Designing a minibinder for a Microbacteriaceae transcriptional regulator

The target is a transcriptional regulator with an XRE-family HTH domain, from Microbacteriaceae: MSEKDRLMDDASQATASTRPERLWRHLVGEQLRGIRTERGETLRDVAARAAVSPQYLSEIERGHKEPSSEILAALGESLDTTLLDLTNGVADRLRSATASRGEFTLAA

The starting binder is: STKEKYISAFKKEYREAVKENPDLSPDEKVFIFLKLLLKYEEIMKAAGVSEELADNIVAYLILDFVKNNQ

Predicted structure:
């Protein structure tokens, strides 16, 4: 029962919606988009290297599609990054989002 | 609690998968973790776990994994 539990409870409270939407796939999409834009690359170029359509990549980046581990690995390779680095980036986004809203502090 | 039950089950299955493959690289461990995470999302969905709770569980697992694999 730690700060992790407090973080998770806060995230749970923030996502009440009538559409199926998953927090982690929004954050993984944001991470992918962040890496792509930092590299100055288009959806077309990245998607081609990963053998997916630009439209599918766009949906992944916006959190509208949840890619398989295989697709994530291919996108990582296309962006010259690793699954571990992507996962670390998602973790950083989770920490930042909850800290900024004050949802981070649970007496656990 | 429901959260603790899914977390415990996930971590047990992850440990067993890693134990079966003692020479895994860090990236291979992440690959296993992500495949299992997607599996548990489907398990929770099928069991009627709310999307809010499932997202909370997934976020916890990601943060825990990163902490343990730095």
């Amino acid at each position: 029962m730690s700060e992790k539990d407090r973080l998770m409870d806060d995230a749970s409270q923030a996502t009440a919606s009538t559409r199926p939407e998953r927090l982690w796939r929004h954050l993984v999409g944001e991470q992918l988009r962040g890496i792509r834009t930092e590299r100055g690359e288009t959806l077309r170029d990245v998607a081609a290297r990963a053998a997916v359509s630009p439209q599918y990549l766009s949906e992944i980046e916006r959190g509208h599609k949840e890619p398989s581990s295989e697709i994530l690995a291919a996108l990582g390779e296309s962006l010259d990054t690793t699954l571990l680095d992507l996962t670390n980036g998602v973790a950083d986004r989770l920490r930042s989002a909850t800290a900024s809203r004050g949802e981070f502090t649970l007496a656990a | 609690s429901t959260k603790e039950k899914y977390i415990s089950a996930f971590k047990k299955e992850y440990r067993e998968a890693v134990k079966e493959n003692p020479d895994l690289s860090p990236d291979e461990k992440v690959f296993i973790f992500l495949k299992l995470l997607l599996k548990y999302e489907e398990i929770m969905k099928a069991a009627g776990v709310s999307e809010e709770l499932a997202d909370n569980i997934v976020a916890y697992l990601i943060l825990d994994f990163v902490k343990n694999n730095q």

All structures and binding outcomes here are computed predictions, not laboratory measurements.

What does L38I/E41D do to the binder's second helix? L38 rests against the target's E66 and S68, and E41 sits near the like-charged E66. The pair is predicted to be helpful and becomes the current lead. I38 keeps those contacts and adds target W24, which may improve nonpolar packing. D41 remains near E66, and neither change can be credited alone.

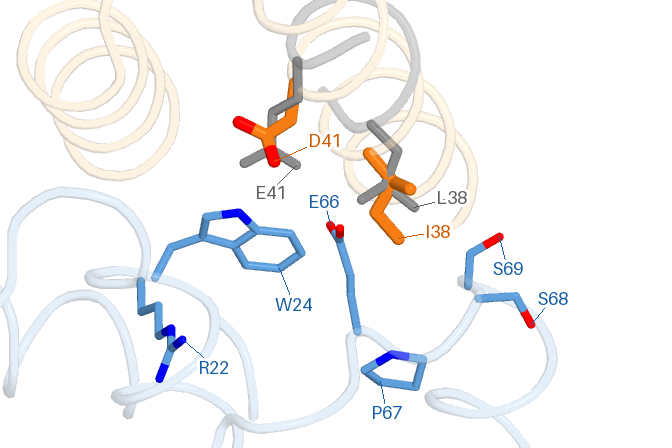
L38I/E41D near target W24, E66 and S68, with old side chains in gray, new ones in orange and target residues in blue. Here and below, any dashes link polar atoms that lie close in one sampled model; the description keeps to bonds found in a majority of the models.

How does E51D fare in the third helix, where E51 only grazes target P20? It brings a predicted gain and is kept. D51 lies against target R22, while binder D41 forms a salt bridge with that arginine and binder D55 hydrogen-bonds to the target's L23 backbone. The shorter acid may let this whole region fit more closely.

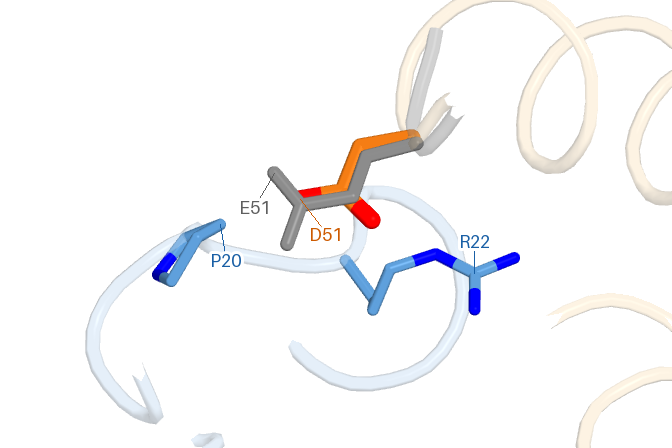
E51D beside target P20 and R22, with the old binder laid onto the new pose.

What about E42K/V58I? E42 has no lasting contact with the target, while V58 touches its W24. The result is a large predicted gain, and both changes join the current lead. I58 still meets W24, and its extra carbon may fill the space better. K42 makes no stable contact, and the salt bridge from binder K35 to target E70 disappears, so the contacts hardly explain a gain this size.

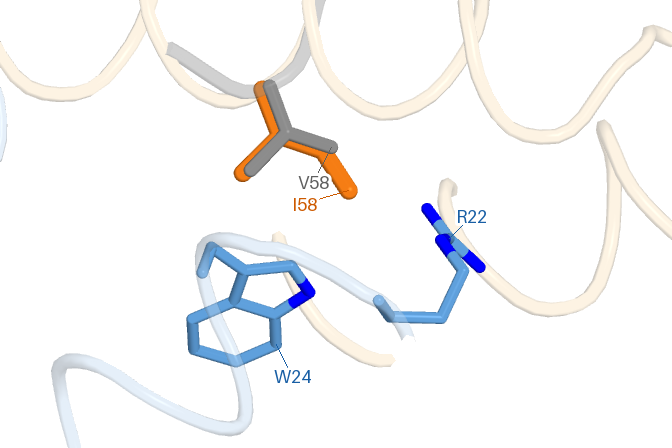
V58I beside target R22 and W24.

Where does D27E/K45D take the design? Both sit in the second helix, where D27 hydrogen-bonds to the backbone of target L83 and L84, and K45 has no regular partner. The variant is predicted to be helpful and becomes the current lead. E27 keeps the backbone bonds and adds one to target T82. D45 pairs with target R19, and binder D41 gains bonds to target W24 and R25, although binder D55 loses its salt bridge to R22. Longer reach at 27 and an acid facing the arginines could both contribute.

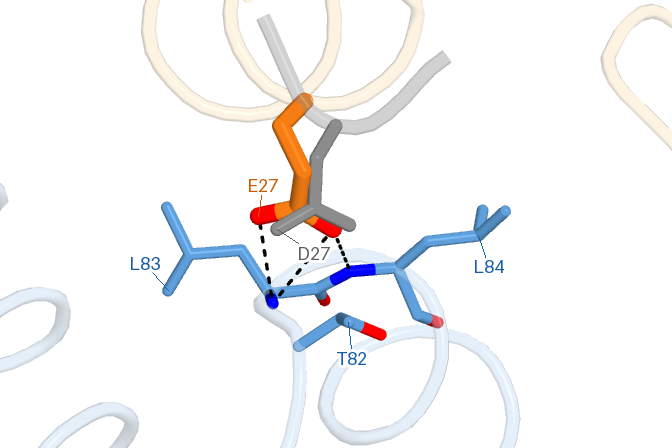
D27E beside target T82, L83 and L84.

Does E4F/N56Q matter? E4, in the first helix, touches target A108, and N56, in the third, touches target F104. The pair is predicted to be harmless but no help, so the current lead stands. F4 lets go of the target and Q56 stays on F104, suggesting that the A108 contact is dispensable.

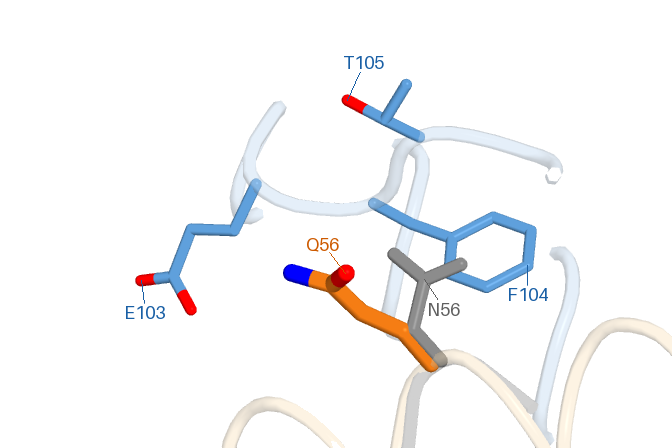
N56Q beside target E103, F104 and T105.

What happens with D55M/N56I? Both original residues touch target F104, and D55 also leans on target L23 and bonds to its backbone. The predicted loss is large, and the variant is dropped. M55 touches target R22 and L23, but its side chain cannot replace the hydrogen bond, and I56 makes no lasting contact. Losing both the bond and the hold on F104 is a plausible cause.

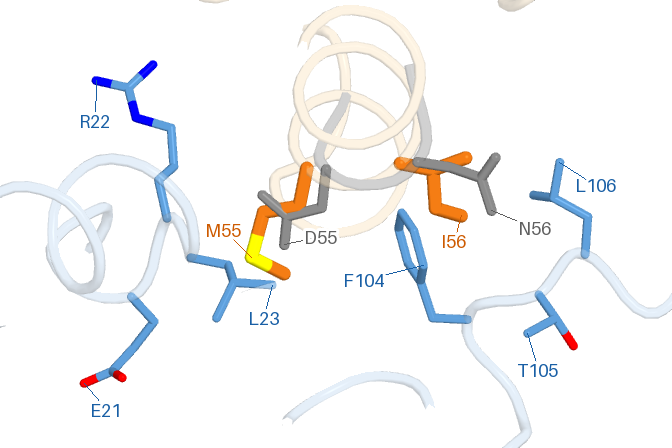
D55M/N56I near target R22, L23 and F104.

And D55Q/L63Q? This changes the same aspartate at target L23, along with a leucine lying on target A91 and R95. It is predicted to be very harmful and is set aside. The binder has no reliable placement, so new contacts cannot be read. Removing a charge at 55 or putting a polar group at 63 could be responsible.

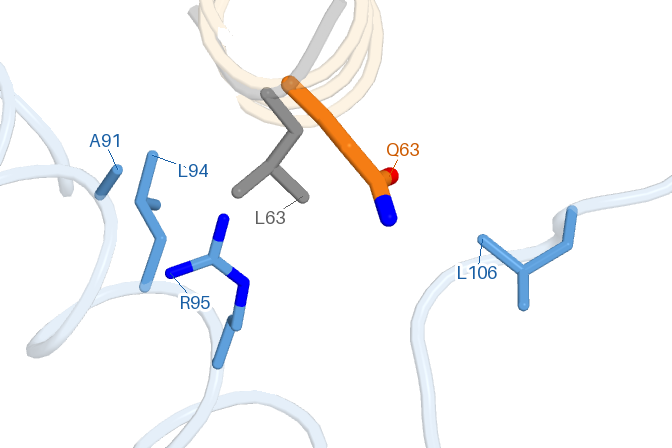
L63Q near target A91, L94 and R95, with the variant laid onto the earlier design's pose.

How does the target take E27L/D51W? E27 bonds to target T82 and the L83 and L84 backbone, while D51 now bonds to the target's E21 backbone and pairs with R22. A large predicted loss leaves the current lead in place. L27 and W51 still touch their respective patches, but all those polar bonds are gone. Nonpolar bulk seems a poor substitute, though the two changes cannot be separated.

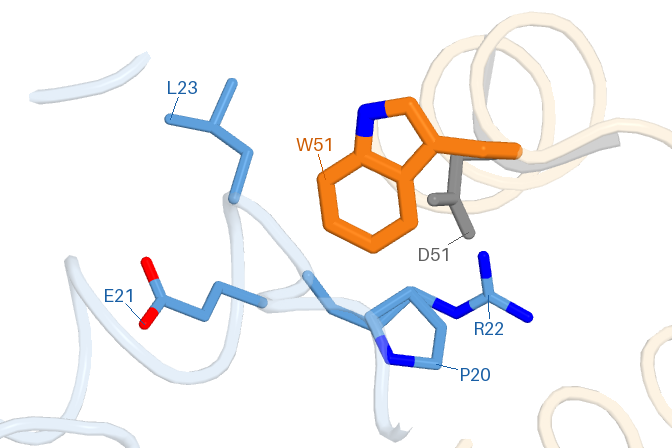
D51W beside target P20, E21, R22 and L23.

What does D55M do alone, replacing the aspartate that meets target L23 and F104? It is predicted to be harmful, though less so than D55M/N56I, and is not kept. M55 touches target P20 and L23 without the backbone bond, and binder D41 loses its salt bridge to target R22. The aspartate probably helps position this region, and N56I likely added damage of its own earlier.

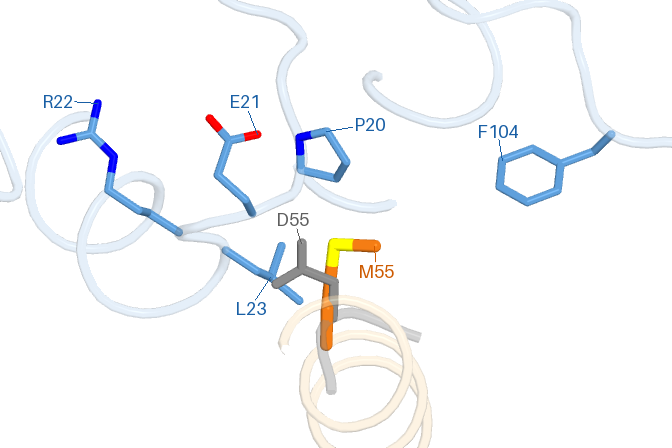
D55M near target P20, R22, L23 and F104.

What comes of F31H/D41Y? F31 covers target S69, E70, A73 and L83, while D41 pairs with target R22 and R25 and hydrogen-bonds to W24. This variant is discarded after a predicted loss. H31 bonds to S69 but leaves A73, and Y41 bonds to R22 but cannot form salt bridges. The new hydrogen bonds apparently do not repay the lost packing and charge pairing.

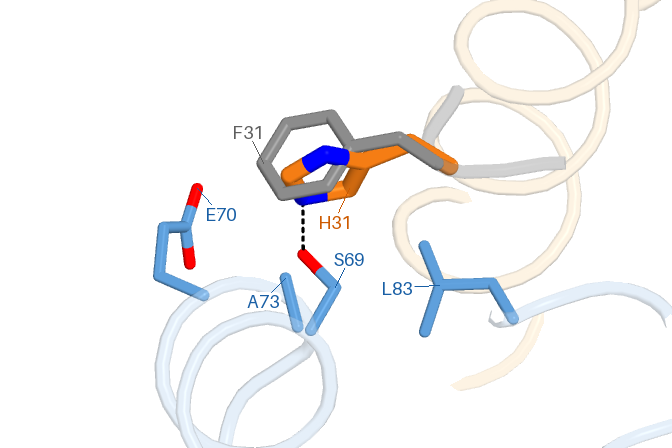
F31H beside target S69, E70, A73 and L83.

Next, how does E27M/L34K perform? E27 holds the target's T82 to L84 stretch through hydrogen bonds, and L34 rests on target L83. The changes are predicted to be very harmful, and neither is carried forward. No trustworthy binding position emerges. Methionine lacks the acid's oxygens and lysine brings charge to a nonpolar spot, so either could be the cause.

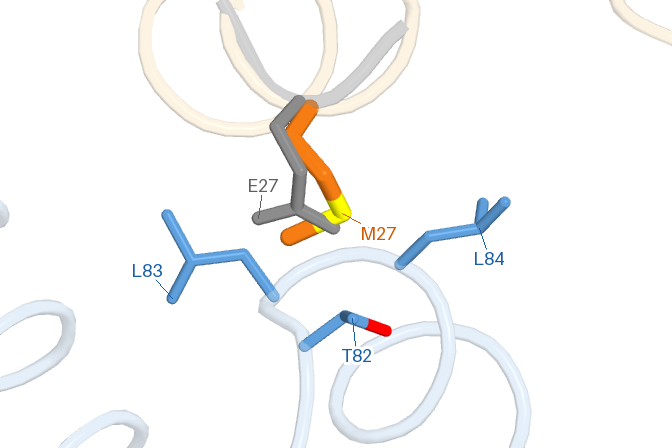
E27M near target T82, L83 and L84, with the variant laid onto the earlier design's pose.

Does L37I/D51N shift anything? L37 touches target W24, and D51 meets target P20, the E21 backbone and R22. The pair is predicted to be harmless, with no real gain, and the current lead is retained. I37 stays on W24, while N51 keeps the backbone bond and trades the R22 salt bridge for a hydrogen bond. Hydrogen bonding may therefore matter more than charge at 51.

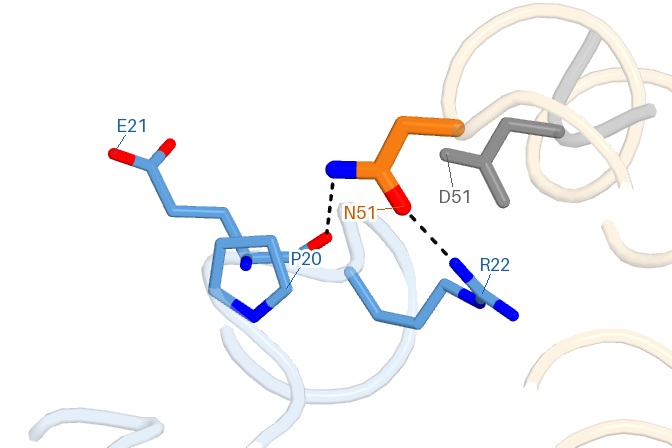
D51N beside target P20, E21 and R22.

What is the effect of L34E/D45E, given that L34 lies on target L83 and D45 pairs with target R19? It is a large predicted loss, so the variant is dropped. E34 bonds to target T87 but gives up L83, and E45 loses R19 despite keeping its charge. Both variants with a charge at 34 fare badly, which suggests a nonpolar site, although each includes another change.

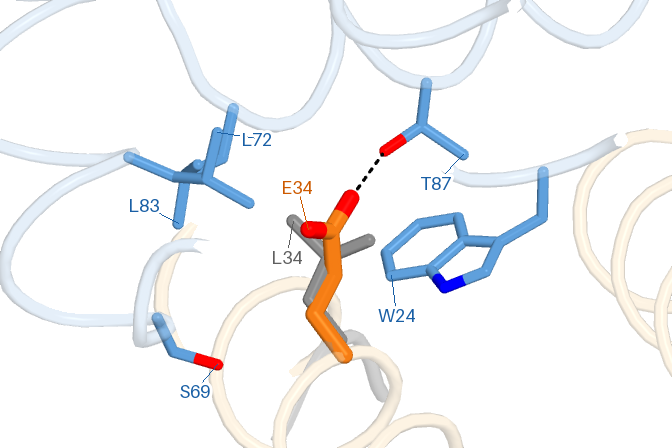
L34E near target W24, L72, L83 and T87.

How about D45W/L63S? These replace the acid paired with target R19 and the leucine against target A91 and R95. The combination is predicted to be harmful and is not adopted. W45 lies on target R19 and P20 without a salt bridge, and S63 falls out of regular contact, probably because it is too short. Either could account for the result.

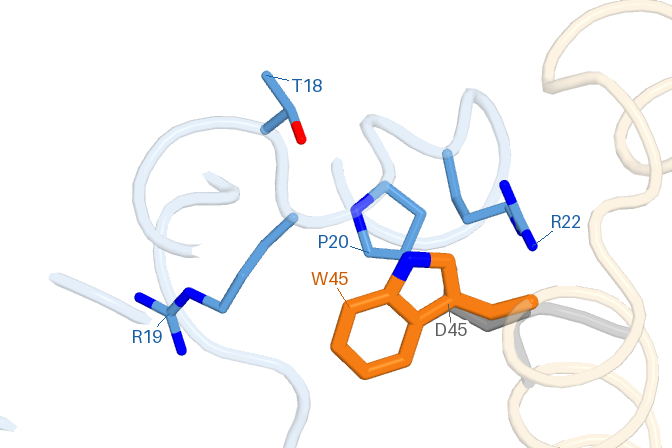
D45W beside target R19, P20 and R22.

What does I38T/I58T do? Both isoleucines touch target W24, and I38 also meets target S68 and S69. The outcome is a predicted loss, and the isoleucines stay. T38 leaves W24 and bonds to target E66, T58 remains on W24, and binder L37 loses touch with it. Smaller, more polar side chains likely cover the tryptophan less well.

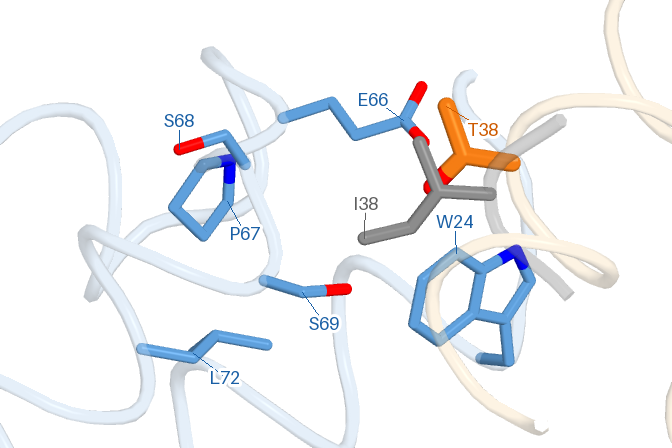
I38T near target W24, E66, S68 and S69.

What happens with I62P, at a third-helix position that contacts target W24, A91 and L94? The change is predicted to be very harmful and is rejected. The binder no longer settles into a dependable position. Proline probably both distorts the helix and removes a central nonpolar contact.

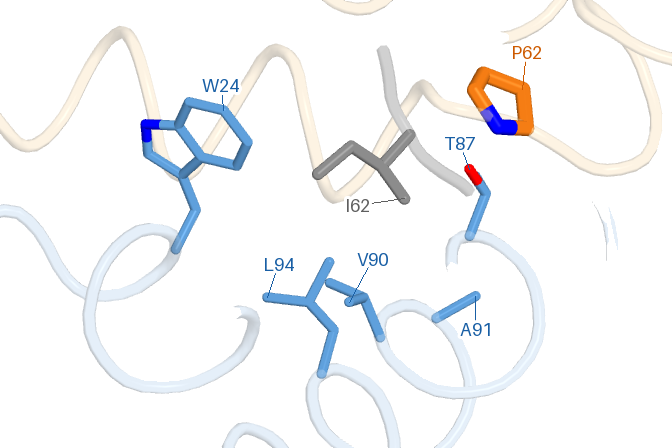
I62P near target W24, A91 and L94, with the variant laid onto the earlier design's pose.

The best design carries D27E/L38I/E41D/E42K/K45D/D51's precursor change E51D/V58I, a large predicted gain over the start, with a confidently modelled interface: STKEKYISAFKKEYREAVKENPDLSPEEKVFIFLKLLIKYDKIMDAAGVSDELADNIIAYLILDFVKNNQ

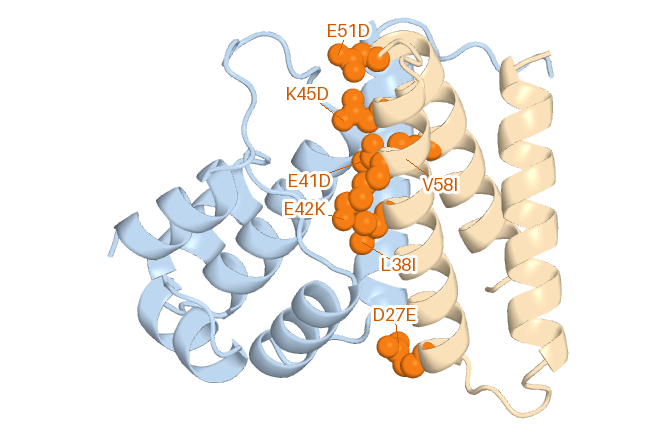
The final complex, with the target in pale blue, the binder in pale orange and side chains that differ from the start as orange spheres.

For this target, the predictions favor a nonpolar face on the binder's second and third helices. Leucine or isoleucine at binder positions 37, 38, 58 and 62 surrounds target W24. Binder V30, F31 and L34 cover target L83, while I62, L63 and V66 lie along the target helix around A91.

Around that face, the predictions favor precisely placed polar groups. Binder E27 bonds to target T82 and the L83 and L84 backbone, and binder D55 to the L23 backbone. Binder D41 and D45 meet the target's R19, R22 and R25 cluster, and position 51 appears to accept aspartate or asparagine.

The predictions disfavor proline at 62, nonpolar replacements for those acids, and charged or small polar residues in the nonpolar face, though much of this evidence comes from paired changes. Even a new salt bridge is no guarantee, since the one from binder K35 to target E70 returns in several variants predicted to bind less well.